# Nanobody variants against PTS sugar transporter subunit IIA

A helical glutamate, held by three binder residues at once, distinguished the modelled binding site on PTS sugar transporter subunit IIA from Oscillospiraceae. All structures and binding outcomes described here were computed rather than measured.

Target sequence: MNEKVNELPGILILSHGPLCTAMIESAKMIVGETPNVTALPFRAEDDLEQYGLRANAIYSAMPEGSIVLYDLFSGTPFNQMMARCGGRPIDGLCGASLPVLLDALSMRECMSGDALVRALEESAHAGIVNVRTFMQDTLQV

Starting nanobody: EVQLVESGGGLVQAGESLRLSCAASGSIDNIYVRGWYRQPPGKQREGVAAINIYGVAYYAESVKGRFAISKANAKNTVYLQMNSLRPEDTAVYYCKVTLFDGTYWGQGTQVTVSS

Structure prediction before any mutation:
Amino acid sequence: MNEKVNELPGILILSHGPLCTAMIESAKMIVGETPNVTALPFRAEDDLEQYGLRANAIYSAMPEGSIVLYDLFSGTPFNQMMARCGGRPIDGLCGASLPVLLDALSMRECMSGDALVRALEESAHAGIVNVRTFMQDTLQV
Amino acid sequence: EVQLVESGGGLVQAGESLRLSCAASGSIDNIYVRGWYRQPPGKQREGVAAINIYGVAYYAESVKGRFAISKANAKNTVYLQMNSLRPEDTAVYYCKVTLFDGTYWGQGTQVTVSS
């Protein structure tokens, strides 16, 4: 048995196509290294059941308190992850974006699991900004 | 280049309060997150509290409800208000700032809580 590396919660990112991979690349430009972060894109040619089984296998191998980020609520990656989880609780958040990933990378250093997802949910809402309203409030003319 | 200077540590009795300060110098326009970490004696460094660019604060479960992180509206200082201190809060406390070009750490300030 190998100890999990310093209890850093893992982040699994599931998406239609390469969105998850691209988000990791973009996050690295800002924060550098992204240890314990795994992308599993769903491709048009993928078998649905095998995708769900693989996603669950990856998540199960991650440290306790790891989370899953999904691109789209009720989309194929989400549905297949949930279909193959065997009733196990999964901590995760739908509507993943670069800001959500950046916050997850930071927040996982002090929290994990459900607490991490709850904090991410709040931060995701705060990070959605209407640019016109922001300009009006900041510039006032 | 960013420099971080912590202050406010010390020796206190259980149940008392301390307020830590971390002042940042240099260009800080692109601070993504700033936070507090601690290293208890003989243990690994752990996250305590942080606040992101949106003003959303988050806390380790062990300090939630007792500690409060805040930042000055003037931009260069982050605080950690530590209430109801316990002996297990004894640690060196570090300030951390994450920017586009990496992570910056303070040198740490000792907090000792005696029973």

Numbering runs sequentially along each chain, not by an antibody scheme. The glutamate, target E109, formed a salt bridge with binder K96, a hydrogen bond with framework Y37 and a backbone hydrogen bond with framework G47. Target D103 hydrogen-bonded to binder Y32 and N52. Each variant was made from the reference, meaning the best design so far, initially the starting nanobody.

1. If K96R/L99I were made, binding would probably be compromised. In CDR3, arginine preserved the salt bridge to target E109, and isoleucine grazed target I30 as leucine had. These unchanged contacts did not explain the decline.

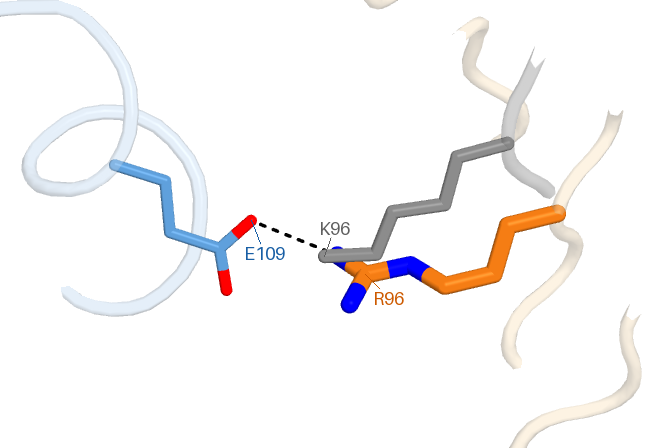
K96R beside target E109, with the old side chain gray, the new one orange and the target blue. In every panel, a dashed line is a polar contact in that particular model; the description keeps to bonds found in a majority of the models.

2. Y32N/Y59F, placed in the reference, shifted predicted binding very unfavorably, leaving no reliable pose. In CDR1, Y32 had rested against target L102 and hydrogen-bonded to D103, whereas CDR2 residue Y59 only brushed target M111. Asparagine was probably too short to fill both roles of Y32.

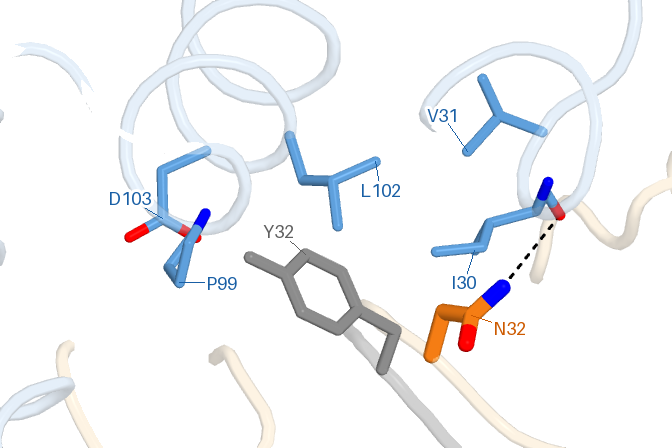
Y32N near target P99, L102 and D103.

3. Judged against the reference, N52T/Y54H/V56W/Y58A conferred greatly diminished predicted binding, and the binder could not be placed confidently. These CDR2 residues had all engaged the target: N52 hydrogen-bonded to D103 and S123, Y54 covered A126 and G127, V56 met S123, and Y58 hydrogen-bonded to S106 while lying against M107, C110 and M111. Losing the Y58 ring or crowding position 56 could have contributed.

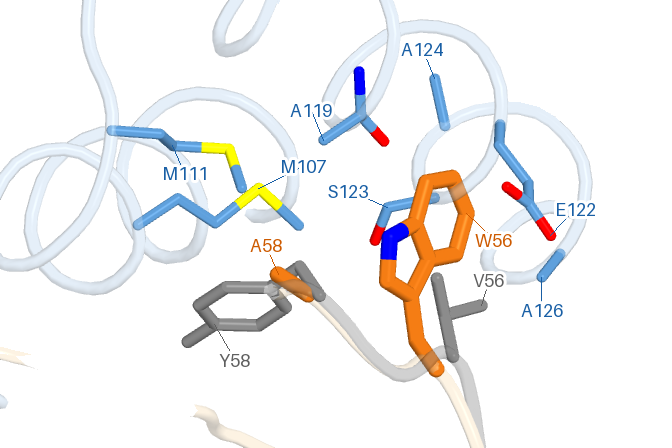
Y58A/V56W laid onto the earlier pose, near target M107, M111 and S123.

4. With Y32L/V33I/N52H/Y59E, binding would probably be severely compromised. No dependable pose emerged. Binder V33 and Y59 had only skimmed target S106 and M111, so replacing both hydrogen-bond partners of target D103 was the likelier cause.

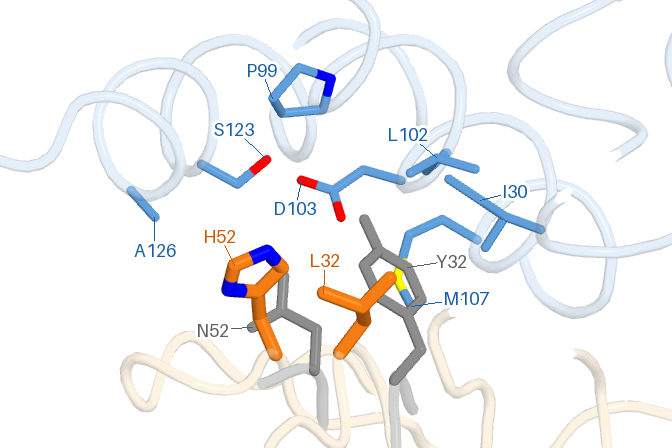
Y32L/N52H near target L102, D103 and S123.

5. V33I/N52Y/L99G/F100T shifted modelled binding sharply downward and left the pose uncertain. A bulky tyrosine may have disrupted the hydrogen bonds of N52 to target D103 and S123. CDR3 also lost hydrophobic side chains beside target I30, notably the F100 ring.

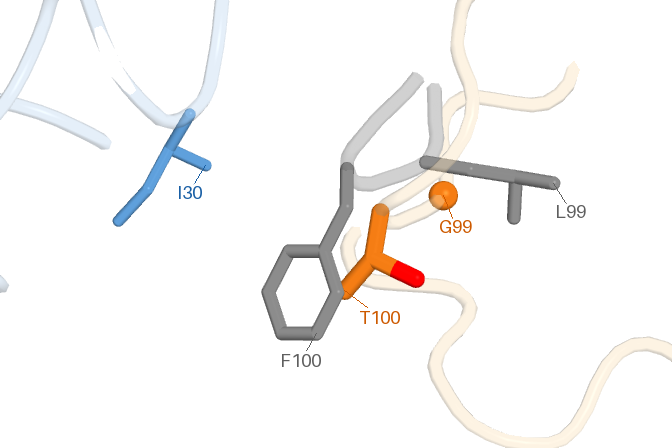
F100T/L99G laid onto the earlier pose, beside target I30.

6. Against the reference, I53V/F100Y conferred improved predicted binding, and both mutations were carried forward. CDR2 position 53 made no persistent contact before or after, and Y100 lay against target I30 as phenylalanine had. The contacts did not account for the gain.

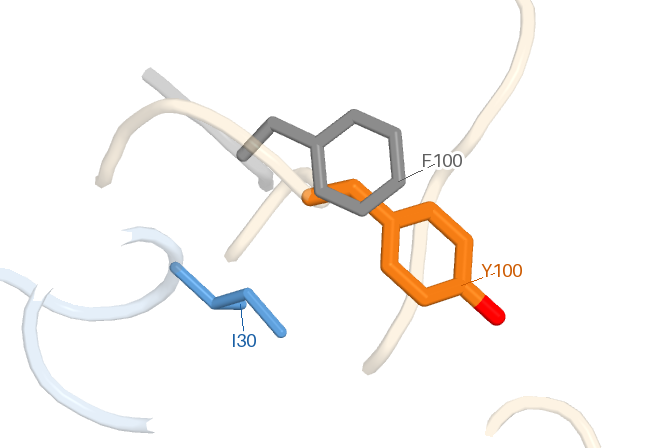
F100Y beside target I30.

7. If D29F/V33T/Y100F/T103S were made, binding would probably be weakened. Binder positions 29 and 103 still lacked steady contacts, and position 33 still grazed target S106. The ring at position 100 went from packing against target I30 to brushing M29 and I30, a possible source of the loss.

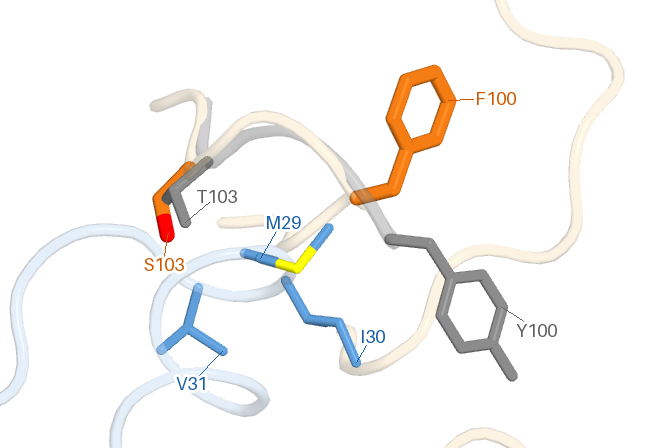
Y100F/T103S near target M29, I30 and V31.

8. Y58L/D101V, placed in the reference, shifted computed binding very unfavorably, with no trustworthy pose. Binder Y58 had rested on target M107, while D101 in CDR3 scarcely reached target I30. Leucine may have been a poor substitute for a flat ring against methionine.

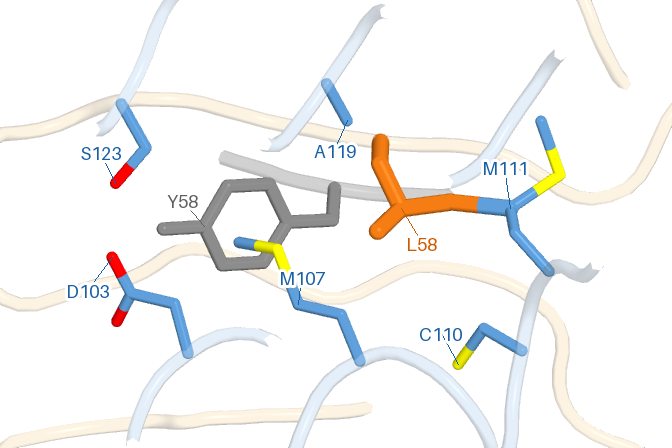
Y58L near target M107, C110 and M111.

9. Relative to the reference, V33P/V56T conferred much poorer predicted binding and an unresolved pose. V33 had only grazed target S106, but proline could have distorted the CDR1 backbone. Threonine introduced a hydroxyl where V56 had offered a nonpolar surface to target S123.

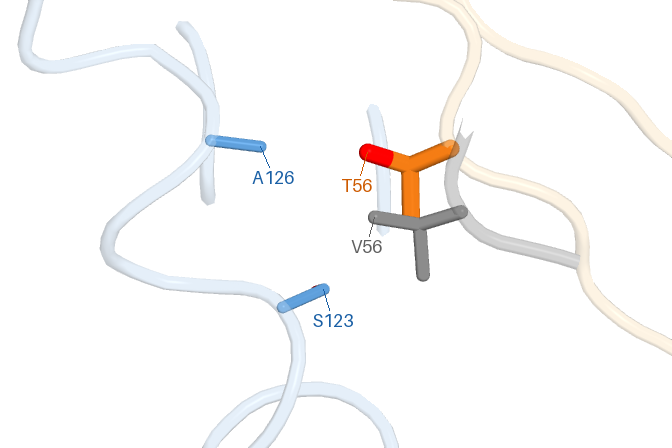
V56T near target S123 and A126.

10. With Y58R/T98V, binding would probably be greatly impaired. The complex could not be modelled confidently. Arginine replaced the ring against target M107 with a flexible, charged side chain, plausibly a mismatch. Valine removed the hydroxyl of CDR3 residue T98, which had packed against target V31.

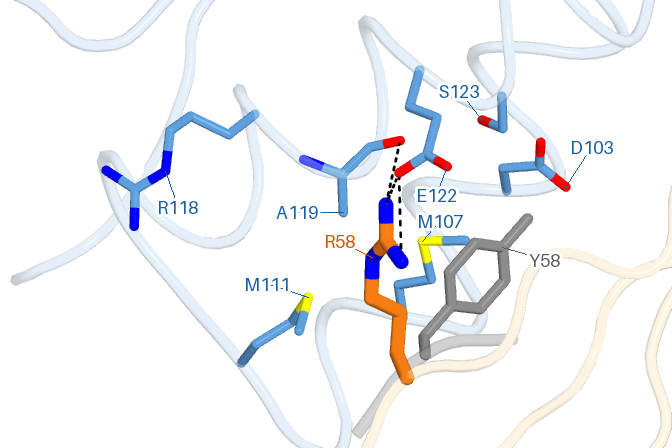
Y58R near target M107, M111 and E122.

11. V56M/Y59F/L99I/G102R shifted predicted binding unfavorably. The longer M56 reached target E122 as well as S123, binder Y58 gained target M111, and the other mutated positions kept their marginal contacts. However, binder N52 lost its hydrogen bonds to target D103 and S123, which may have outweighed the added packing.

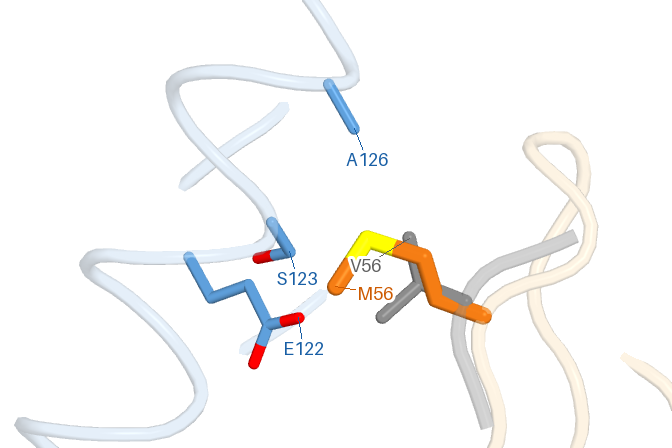
V56M near target E122, S123 and A126.

12. Judged against the reference, Y32A/A50Q/N52Q/Y54E conferred far weaker predicted binding, without a credible pose. Binder A50 had made no steady contact. The other mutations altered both partners of target D103 and replaced the ring over target A126 and G127 with a carboxylate, probably unwelcome on this acidic surface.

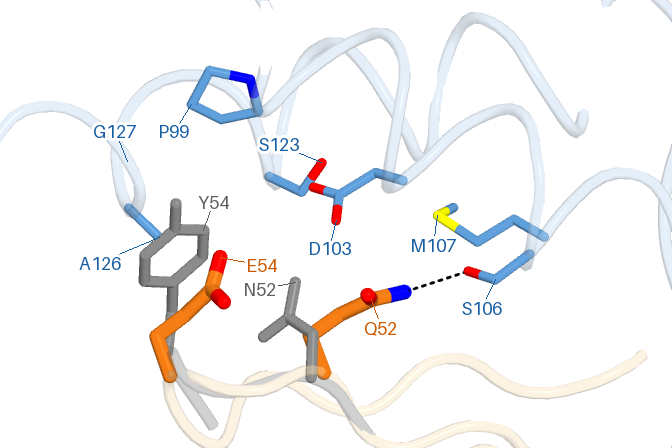
Y54E/N52Q near target D103, S123, A126 and G127.

13. If D29S/N30G/V33T/Y58W were made, binding would probably be improved, and this variant became the reference. The broader W58 ring covered target S106 as well as M107, while the three mutated CDR1 positions still made little or no contact. Binder Y32 gained packing against target D103 and a hydrogen bond to the P99 backbone, and binder G102 formed a backbone hydrogen bond with target I30. Binder N52 lost its bond to target S123, and Y100 loosened from target I30. Tryptophan plausibly helped, but its effect was not isolated.

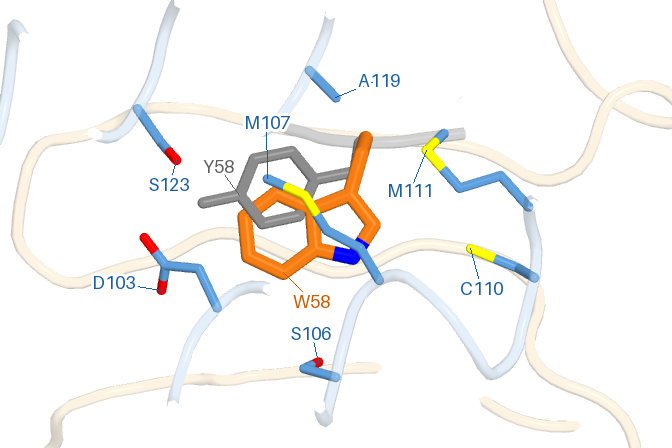
Y58W near target S106, M107 and M111.

14. N52T/Y54F/Y100L/T103E, placed in the new reference, shifted modelled binding steeply downward and gave no reliable pose. Threonine may have broken the hydrogen bond of N52 to target D103, while the ring over target A126 and G127 lost its hydroxyl. In CDR3, a ring was removed and a charge added beside hydrophobic target I30.

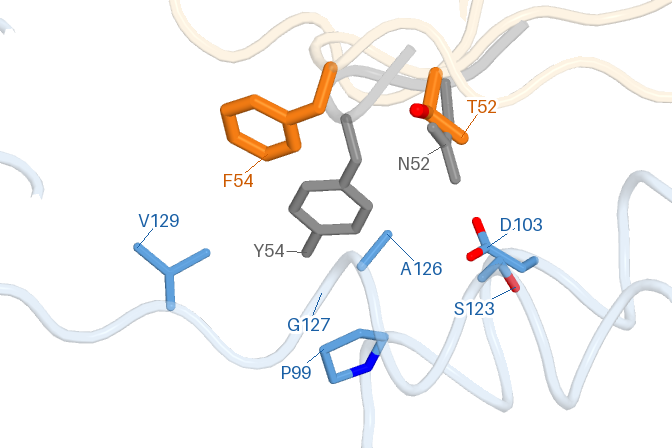
Y54F/N52T laid onto the earlier pose, near target D103, A126 and G127.

15. Against the reference, W58Y/T103L conferred essentially no change in predicted binding and was not retained. Y58 kept the packing against target S106 and M107, adding C110 and a hydrogen bond to S106. L103 settled against target V31, which threonine had only brushed, and binder N52 switched from target D103 to S123. Opposing effects may have cancelled.

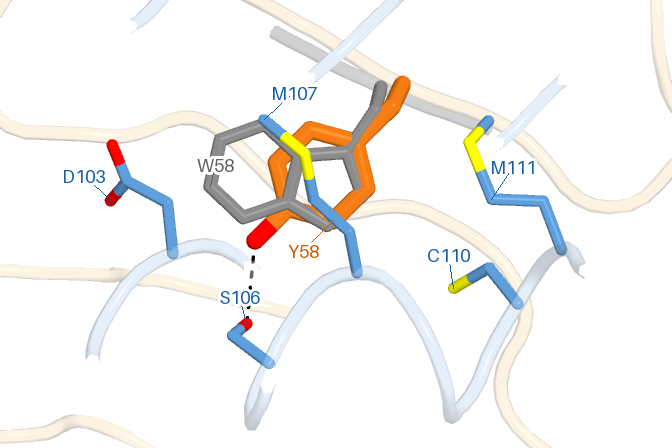
W58Y near target S106, M107 and C110.

16. With L99Y/G102W, binding would probably be severely compromised. Position 99 still grazed target I30, but W102 lost the glycine's backbone hydrogen bond to I30 and made no steady contact. Binder Y100 bonded to that backbone instead, and T98 packed against target V31, suggesting that the added bulk rearranged CDR3.

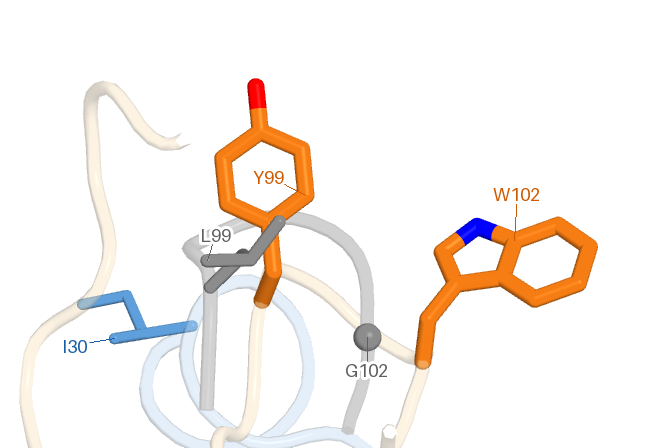
L99Y/G102W beside target I30, with the old binder laid onto the new pose.

17. G55D/T103L shifted predicted binding favorably and was retained. CDR2 position 55 made no steady contact either way. L103 turned a glancing contact into hydrophobic packing against target V31, although binder W58 lost its packing against target S106. Leucine offered the more visible explanation, but it was never tested alone.

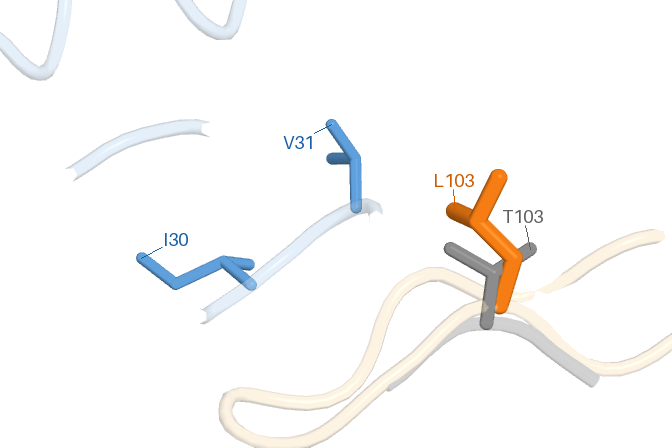
T103L beside target I30 and V31.

The best design was variant 17, which carried D29S/N30G/V33T/I53V/G55D/Y58W/F100Y/T103L. Its interface was modelled confidently, and its predicted binding was far better than that of the starting nanobody.

Final sequence: EVQLVESGGGLVQAGESLRLSCAASGSISGIYTRGWYRQPPGKQREGVAAINVYDVAWYAESVKGRFAISKANAKNTVYLQMNSLRPEDTAVYYCKVTLYDGLYWGQGTQVTVSS

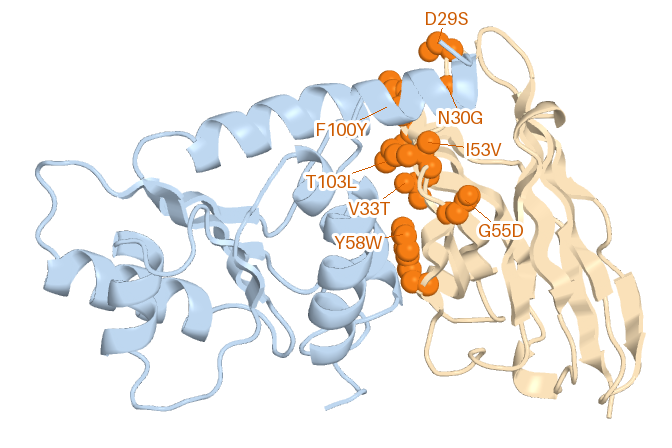
The final complex, with the target pale blue, the binder pale orange and side chains that differ from the start as orange spheres.

The predictions favored polar partners for two target carboxylates. Target E109 was held by binder Y37, the G47 backbone and K96, although the first two were never varied. Target D103 was held by binder Y32 and N52, and every variant replacing either fared far worse, always alongside other mutations.

Around these anchors, the models favored tryptophan or tyrosine at binder position 58 against target M107, tyrosine at 54 over target A126 and G127, and a compact valine at 56 against target S123. In CDR3, they favored tyrosine at 100, glycine at 102 for the backbone bond to target I30, and leucine at 103 against target V31. Although no mutation was tested singly, the predictions argued against nonaromatic residues at 58 or 100, proline at 33, bulk at 102, and extra packing gained at the expense of the hydrogen bonds to target D103.